Student: The target is bacterial RNA-binding protein S4: MEPPSSLRVDKWLWAARFFKTRSLAAAACAGGKVDVNDDAAKPARLVRPGDVIKVTLPQGRRRVARVLVLDDRRGSGEAARRLYEDLTPPEPPRIRQARPPLRPPGAGRPTKRERRDIDQLRGR

The starting minibinder is: SRWKRRIDRIVSSARDADEILNRMFDLMVREGVISRRLAEKMKREVERELREEPPASDAEMRREFREFFIFAYFLILPQ

Computed backbone of the complex, before any changes:
């Protein structure tokens, strides 16, 4: 049997270990911290292999991932890394403390995020 | 920040993971960060993750909870 052709972004993010729980992944989407192909994604947004997911983290950091595998099960950290290709922004994030230095700083910053509507504050 | 200090206090003074979870989610509900329904759902999910991936030590458990709740606060509230 082939894997599913699409999967909710919140479940995929949890399976890929971007978030510890499914509800945290869903909350990140609802809070506007997750984009799929440059559009803000609701928790139920379906993703497919090849989609590009961007996650906003504390201190202005971002992770960028291209979906490779749709798996709705959360395996080990190693298995999770096989679900996506890491496409971290071209400018190095300012994550110098979170892990070993990957590359020297010095690149400029991207500034393209202003196309969002502010209507995401639905009365929930 | 004030939120970090409140997390630190609860995480270090609680007897076990259950007390950490109850006190932290109650705090988030009282502060209006999340609804009671979402807090209960998130608590059940965290409890499942603890069963499937138990922390190696009490100290590691407290460090992981501190990071989890700092992250949850940031991710849920708009910047």
């Amino acid at each position: 049997m082939e894997p599913p052709s699409s999967l909710r972004v919140d479940k995929w993010l949890w399976a890929a270990r971007f978030f510890k729980t499914r509800s945290l992944a869903a909350a990140a989407c609802a809070g506007g911290k997750v984009d799929v192909n440059d559009d803000a994604a609701k928790p139920a947004r379906l993703v497919r292999p090849g989609d590009v997911i961007k996650v906003t983290l504390p201190q202005g950091r971002r992770r960028v991932a291209r979906v490779l595998v749709l798996d709705d099960r959360r395996g080990s950290g190693e298995a999770a890394r096989r679900l996506y290709e890491d496409l971290t922004p071209p400018e190095p994030p300012r994550i110098r403390q979170a892990r070993p230095p990957l590359r020297p700083p010095g690149a400029g910053r991207p500034t393209k995020r202003e196309r969002r509507d502010i209507d995401q504050l639905r009365g929930r | 920040s004030r939120w970090k200090r409140r997390i630190d206090r609860i995480v270090s003074s609680a007897r076990d993971a259950d007390e950490i979870l109850n006190r932290m989610f109650d705090l988030m509900v009282r502060e209006g960060v999340i609804s009671r329904r979402l807090a209960e759902k998130m608590k059940r999910e965290v409890e499942r993750e603890l069963r499937e991936e138990p922390p190696a030590s009490d100290a590691e458990m407290r460090r992981e909870f501190r990071e989890f709740f700092i992250f949850a606060y940031f991710l849920i509230l708009p910047q």

Every structure and effect discussed here is predicted, and none is measured.

Do E64H and P78S together make this a weaker binder? Binder E64, in helix 4, only grazes target K20, and the binder's loop residue P78 grazes target K33.

Tutor: Yes, it is predicted to be weaker, so the starting design remains the parent sequence. The variant has no reliable placement on the target. Losing a negative charge near a lysine, or a proline that stiffens the tail, could matter, but the effects cannot be separated.

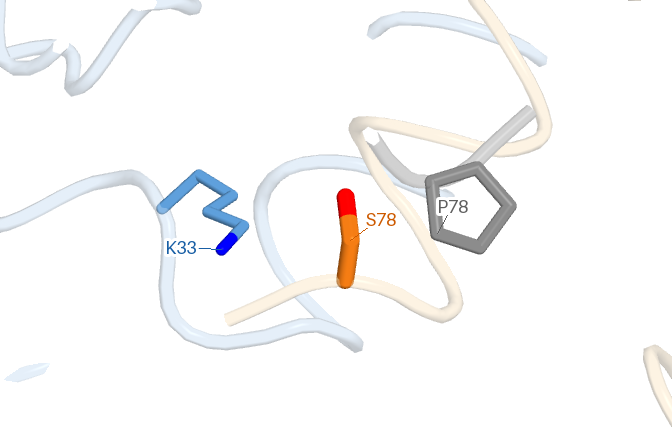
P78S beside target K33, with the old side chain in gray, the new one in orange and the target in blue. Here and below, any dashes link polar atoms that lie close in one sampled model; the discussion ignores those that don't recur across predictions.

Student: Gain, loss or no change from K41Y with M42Y? In binder helix 3, K41 brushes target S23, while M42 rests against target S23 and L24.

Tutor: A large predicted loss, with no trustworthy bound structure. The bulky rings may fit poorly against this target helix, where flexible side chains could adapt, though either mutation might be responsible.

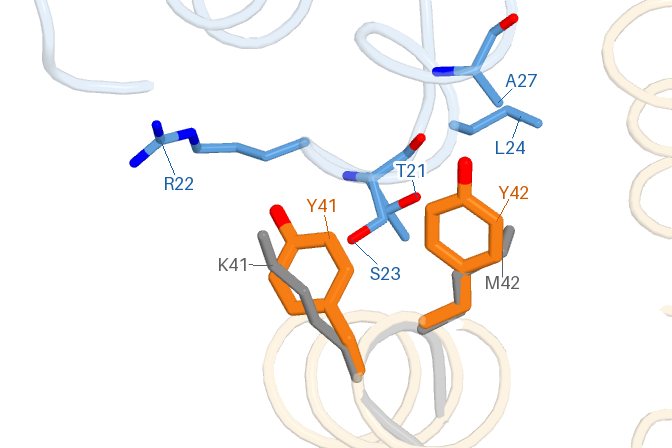
M42Y and K41Y overlaid on the parent pose, near target T21, R22, S23, L24 and A27.

Student: Which way do E45W and L75T shift affinity? Binder E45, in helix 3, lies against target T21 and S23, hydrogen bonding to the serine's side chain and backbone. Binder L75, in helix 4, nestles among target F19, L24, A28 and K33.

Tutor: Downward; predicted affinity drops sharply, and the binding mode becomes uncertain. Tryptophan cannot accept hydrogen bonds as glutamate does, and threonine is small and polar for such a greasy patch, so both plausibly hurt.

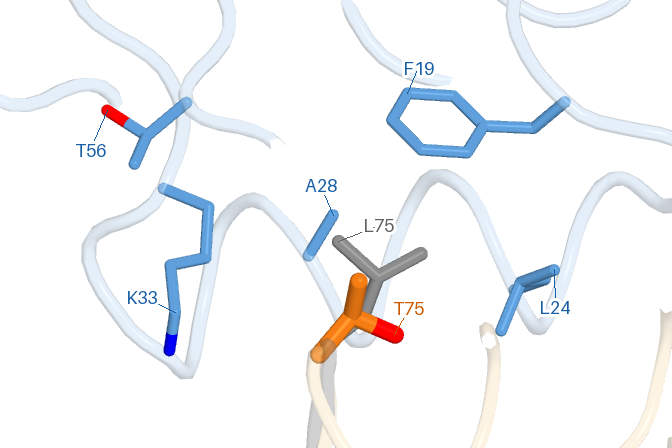
L75T overlaid on the parent pose, among target F19, L24, A28, K33 and T56.

Student: Does E45R with P78S strengthen the binder's hold? This replaces the glutamate bonded to target S23 and the proline near target K33.

Tutor: No, predicted binding gets weaker, and no dependable pose emerges. Arginine donates hydrogen bonds where glutamate accepts them, and it brings positive charge toward a basic surface, which may explain the loss. P78S could also contribute.

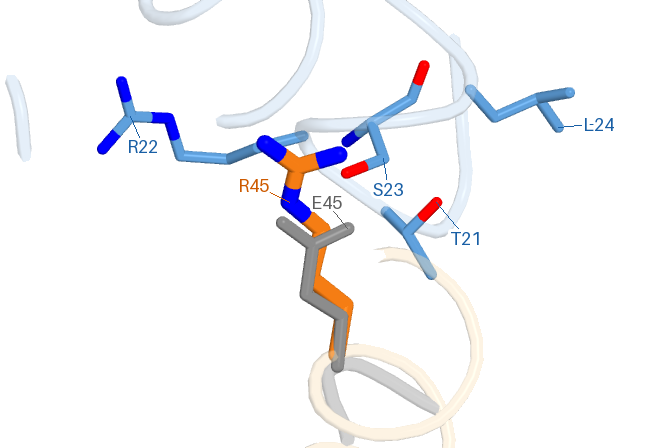
E45R overlaid on the parent pose, near target T21, R22, S23 and L24.

Student: What would you anticipate from E45T alone, changing just the residue that meets target T21 and S23?

Tutor: A decline in predicted binding, again without a clear pose. This variant isolates position 45. Threonine can hydrogen bond, but it is short, uncharged and less comfortable in a helix, so it probably cannot reproduce glutamate's hold on target S23.

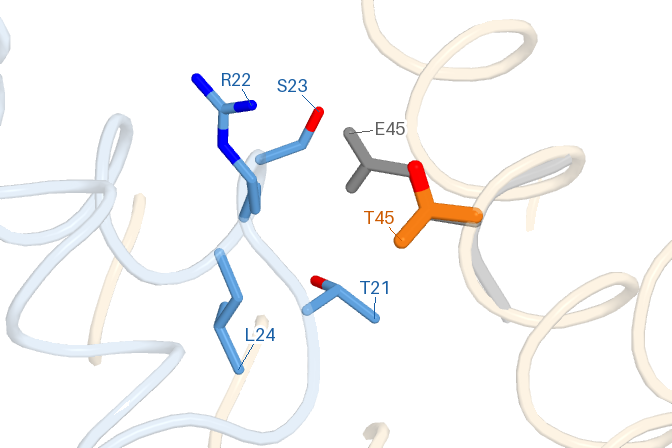
E45T overlaid on the parent pose, beside target T21, R22, S23 and L24.

Student: Do L75F and L77M improve binding? Binder L75 contacts target F19, L24, A28 and K33, and the binder's loop residue L77 makes a backbone hydrogen bond to that same lysine.

Tutor: Yes, predicted binding improves greatly, and this becomes the parent sequence. F75 keeps the leucine's partners and also reaches target L57. The binder shifts, M77 has no lasting contact, and binder I76 loses its packing against target A27. The larger ring probably fills the hydrophobic patch better, although the two mutations' effects cannot be told apart.

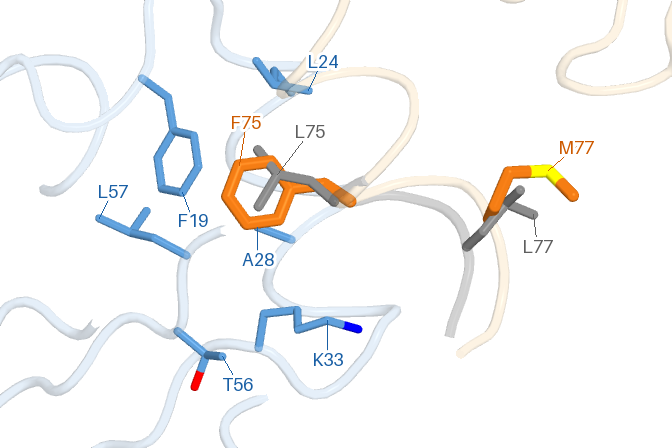
L75F and L77M with target F19, L24, A28, K33, T56 and L57.

Student: Might L38F make it a weaker binder? L38, in binder helix 3, only just reaches target S23.

Tutor: Yes, weaker in the prediction. F38 settles against target S23 and the pose moves, bringing binder M42 onto S23 and binder F68 onto target T21. However, binder E45 loses a hydrogen bond that it makes to T21 in the parent sequence. The extra packing may not repay that loss.

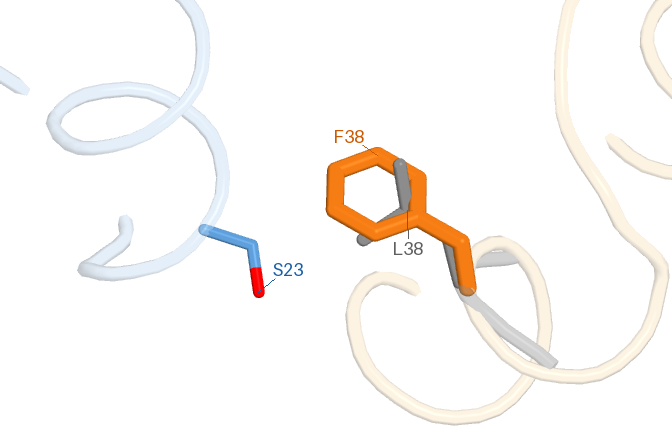
L38F beside target S23, with the parent binder overlaid on the variant's pose.

Student: Gain, loss or no change from E49L with F74N? Binder E49 lies against target K20 and forms a salt bridge with target R74. Binder F74 covers target K33, T56, L57 and P58.

Tutor: A large loss in computed affinity. L49 merely skims target K20, and N74 retains only target P58. Binder E53 picks up a salt bridge to target R74, but apparently that cannot compensate for removing both an acid from helix 3 and a broad aromatic surface from helix 4.

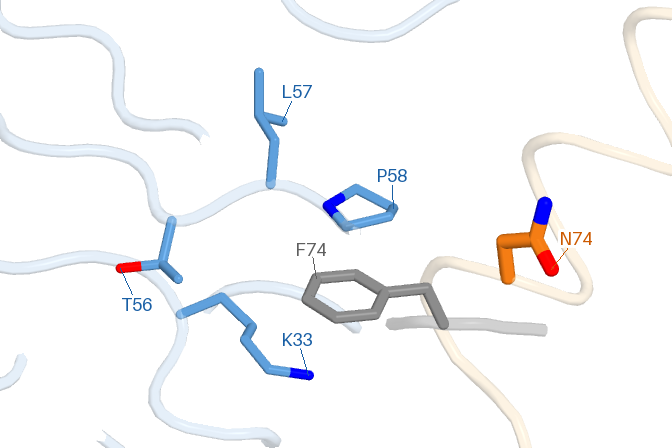
F74N with target K33, T56, L57 and P58.

Student: Predict how E45N and E49W shift affinity. Binder E45 hydrogen bonds to target T21 and S23, while E49 contacts target K20 and pairs with target R74.

Tutor: Downward; affinity is expected to drop steeply. The structure is too uncertain to assign new contacts. Asparagine is shorter than glutamate and tryptophan cannot form a salt bridge, so helix 3 may lose its polar anchors.

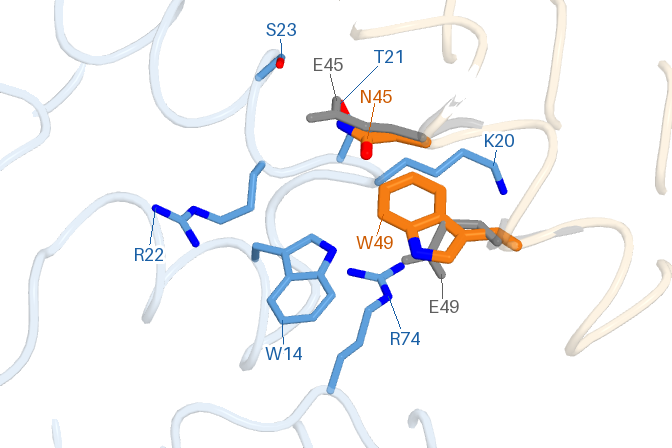
E49W and E45N overlaid on the parent pose, near target W14, K20, T21, S23 and R74.

Student: Do E53D and F65L strengthen the hold? E53, in a binder loop, forms a salt bridge with target R17, while F65, in helix 4, has no consistent target contact.

Tutor: Yes, they strengthen predicted binding, and both mutations join the parent sequence. D53 keeps the bridge, and L65 stays off the target. As the pose adjusts, binder E49 also pairs with R17 and binder F75 reaches target A27, while binder M42 leaves target L24. The shorter acid may draw this region closer, but this variant alone cannot assign credit.

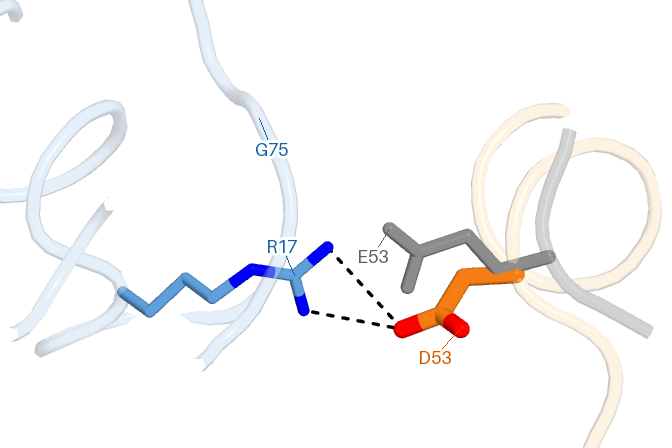
E53D near target R17 and G75.

Student: What would you expect from the reversal D53E? It lengthens the acid paired with target R17 and leaves binder L65 in place.

Tutor: A decline in predicted binding. E53 still bridges to R17, but the binder moves, and its E49 loses R17 while leaning on target R74. Aspartate itself therefore matters in this background, probably because its length lets both acids share the arginine.

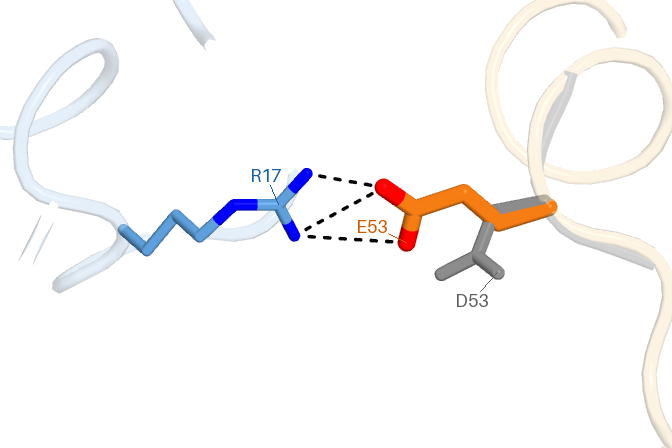
D53E beside target R17, with the parent binder overlaid on the variant's pose.

Student: Do K41E and A72V improve binding? Binder K41 lightly touches target S23, as does binder A72, in helix 4, with target L24.

Tutor: No, modelled binding gets much worse. The binder adopts a different pose, with E41 grazing target P43 and V72 grazing target A27. Such faint contacts do not explain the size of the effect, though the charge reversal or the branched valine might disturb how the helices sit.

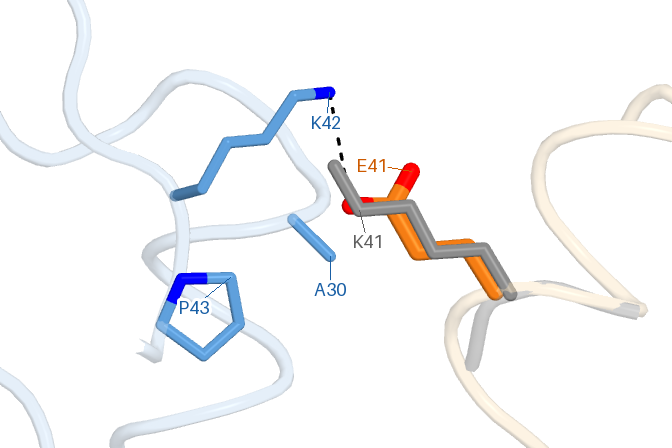
K41E with target A30, K42 and P43, the parent binder overlaid on the variant's pose.

Student: I wonder whether F71Q and I76F make a weaker binder. In its helix 4, F71 rests on target L24, L57 and P58, while I76 just brushes target A27.

Tutor: Yes, it is predicted to be much weaker, and it docks differently. Q71 keeps only target L24, while F76 spreads over target A27, G31 and K33. Glutamine probably suits the hydrophobic patch poorly, and the new ring may help pull the binder out of position.

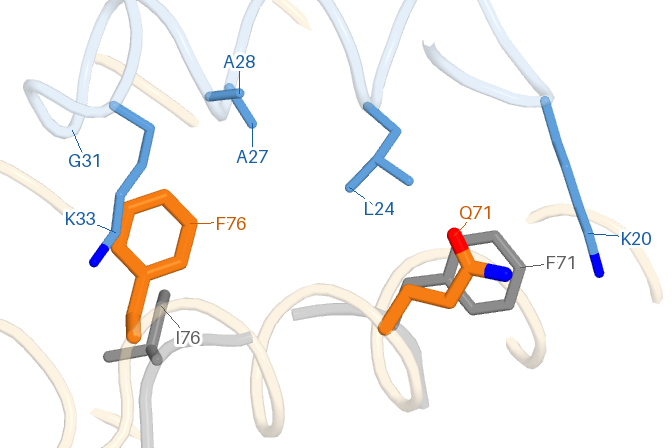
F71Q and I76F near target L24, A27, G31 and K33, with the parent binder overlaid on the variant's pose.

Student: Gain, loss or no change from V46L with A72L? Binder V46, in helix 3, makes glancing contact with target T21, and binder A72 skims target L24.

Tutor: A predicted loss. L46 presses against target K20 and T21, and L72 against L24. The shifted pose adds packing elsewhere too, but binder E45 loses its hydrogen bond to T21, and binder F74 loses target K33 and T56. The added bulk seems to displace more useful interactions.

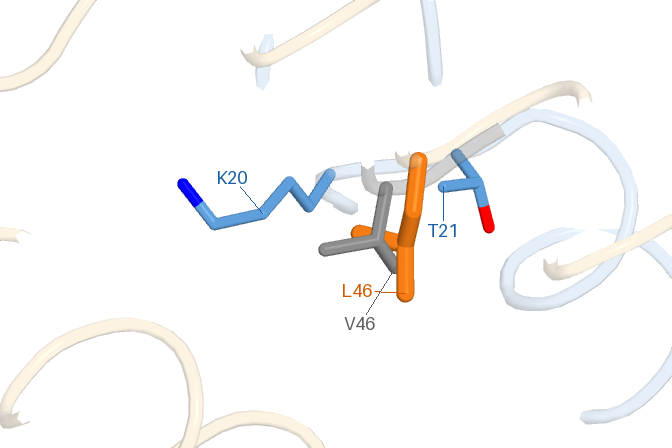
V46L beside target K20 and T21.

Student: In which direction do I70K and F71W move affinity? In binder helix 4, I70 leans on target P58, and F71 on target L24, L57 and P58.

Tutor: Neither; computed affinity is about unchanged, so the parent sequence stays. W71 keeps the phenylalanine's partners and adds target F19. K70 makes no stable contact, and in the adjusted pose binder F75 gains target L57 while binder F74 loses target T56. The gains and losses may cancel.

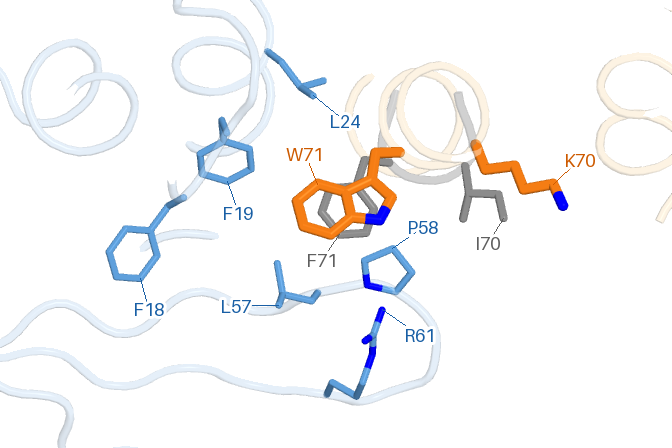
F71W and I70K near target F19, L24, L57 and P58.

Student: Does E49D strengthen binding? Binder E49 now bridges to target R17 and R74 and lies against target K20.

Tutor: No, predicted binding stays roughly where it is, and the parent sequence keeps glutamate. D49 holds on to target R74 and trades the R17 bridge for one with K20 as the pose shifts. With several basic residues nearby, either acid can apparently find partners.

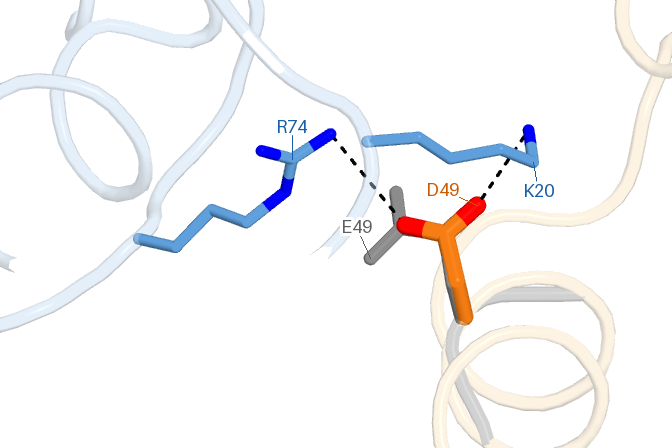
E49D beside target K20 and R74, with the parent binder overlaid on the variant's pose.

Student: What outcome would you anticipate from F71L? It replaces the binder ring that meets target L24, L57 and P58.

Tutor: An improvement in modelled binding, making this the parent sequence. L71 retains target L24 and P58 and exchanges L57 for F19, while binder F68 gains target T21. The tryptophan variant gains those two contacts as well without improving, so contacts alone do not explain it. Leucine may simply fit more comfortably, though I70K clouds that comparison.

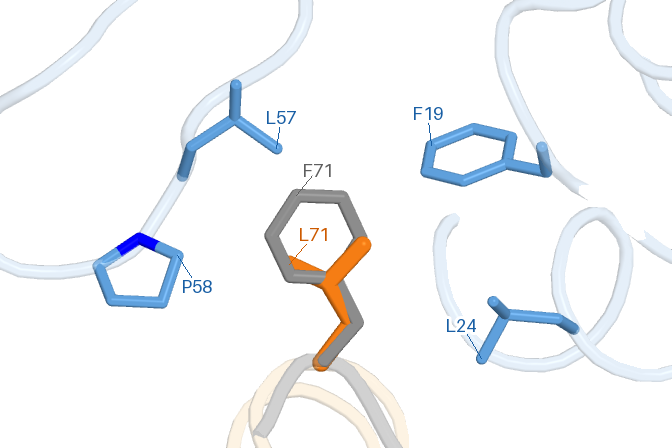
F71L among target F19, L24, L57 and P58, with the parent binder overlaid on the variant's pose.

Student: Do E45T and E67W improve binding? Binder E45 hydrogen bonds to target T21 and S23, while E67, in binder helix 4, has no persistent partner on the target.

Tutor: No, they make predicted binding far worse, and the placement becomes unreliable. E45T alone weakens the starting design, so losing glutamate's hydrogen bonds is a likely cause, though the tryptophan may add to the damage.

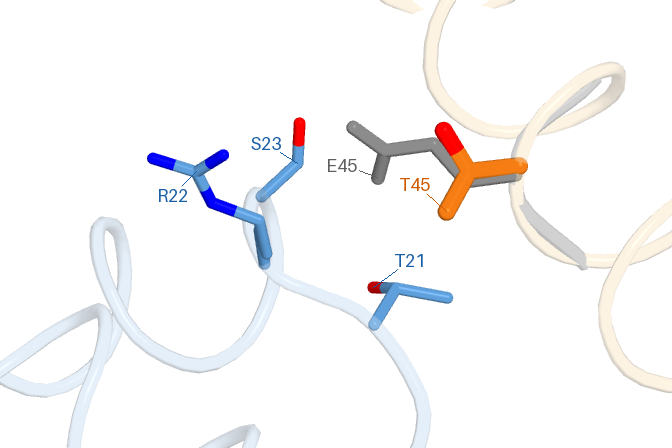
E45T overlaid on the parent pose, near target T21, R22 and S23.

Student: Which design ranks best overall?

Tutor: The one carrying E53D, F65L, F71L, L75F and L77M. It is predicted to bind far better than the start, with a confidently modelled interface: SRWKRRIDRIVSSARDADEILNRMFDLMVREGVISRRLAEKMKREVERELREDPPASDAEMRRELREFFILAYFFIMPQ

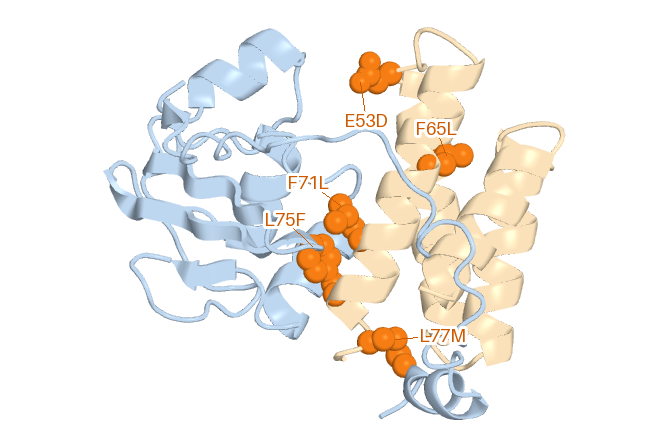
The final complex, with the target in pale blue, the binder in pale orange and the side chains that differ from the start as orange spheres.

Student: What does this target want from a binder?

Tutor: The predictions favor a row of acids beside a hydrophobic helix face. Binder position 45 prefers glutamate, which hydrogen bonds to target T21 and S23; every variant replacing it fares worse. Position 49 takes either acid for pairing with target R74 and its basic neighbors, while position 53 prefers aspartate opposite target R17. Binder E64 adds a salt bridge to target K20.

On helix 4, binder F68 covers target K20, T21 and L24, and binder F74 covers target K33 and the strand from T56 to P58. The patch around target F19 and L24 favors leucine at binder position 71 and probably phenylalanine at 75.

The predictions argue against polar residues at binder positions 71, 74 and 75, although that evidence comes from paired mutations. They also disfavor extra bulk at 38, 41, 42, 46 and 72, of which only 38 is changed alone. More packing at the rim seems not to pay when it disturbs the central hydrogen bonds and hydrophobic contacts.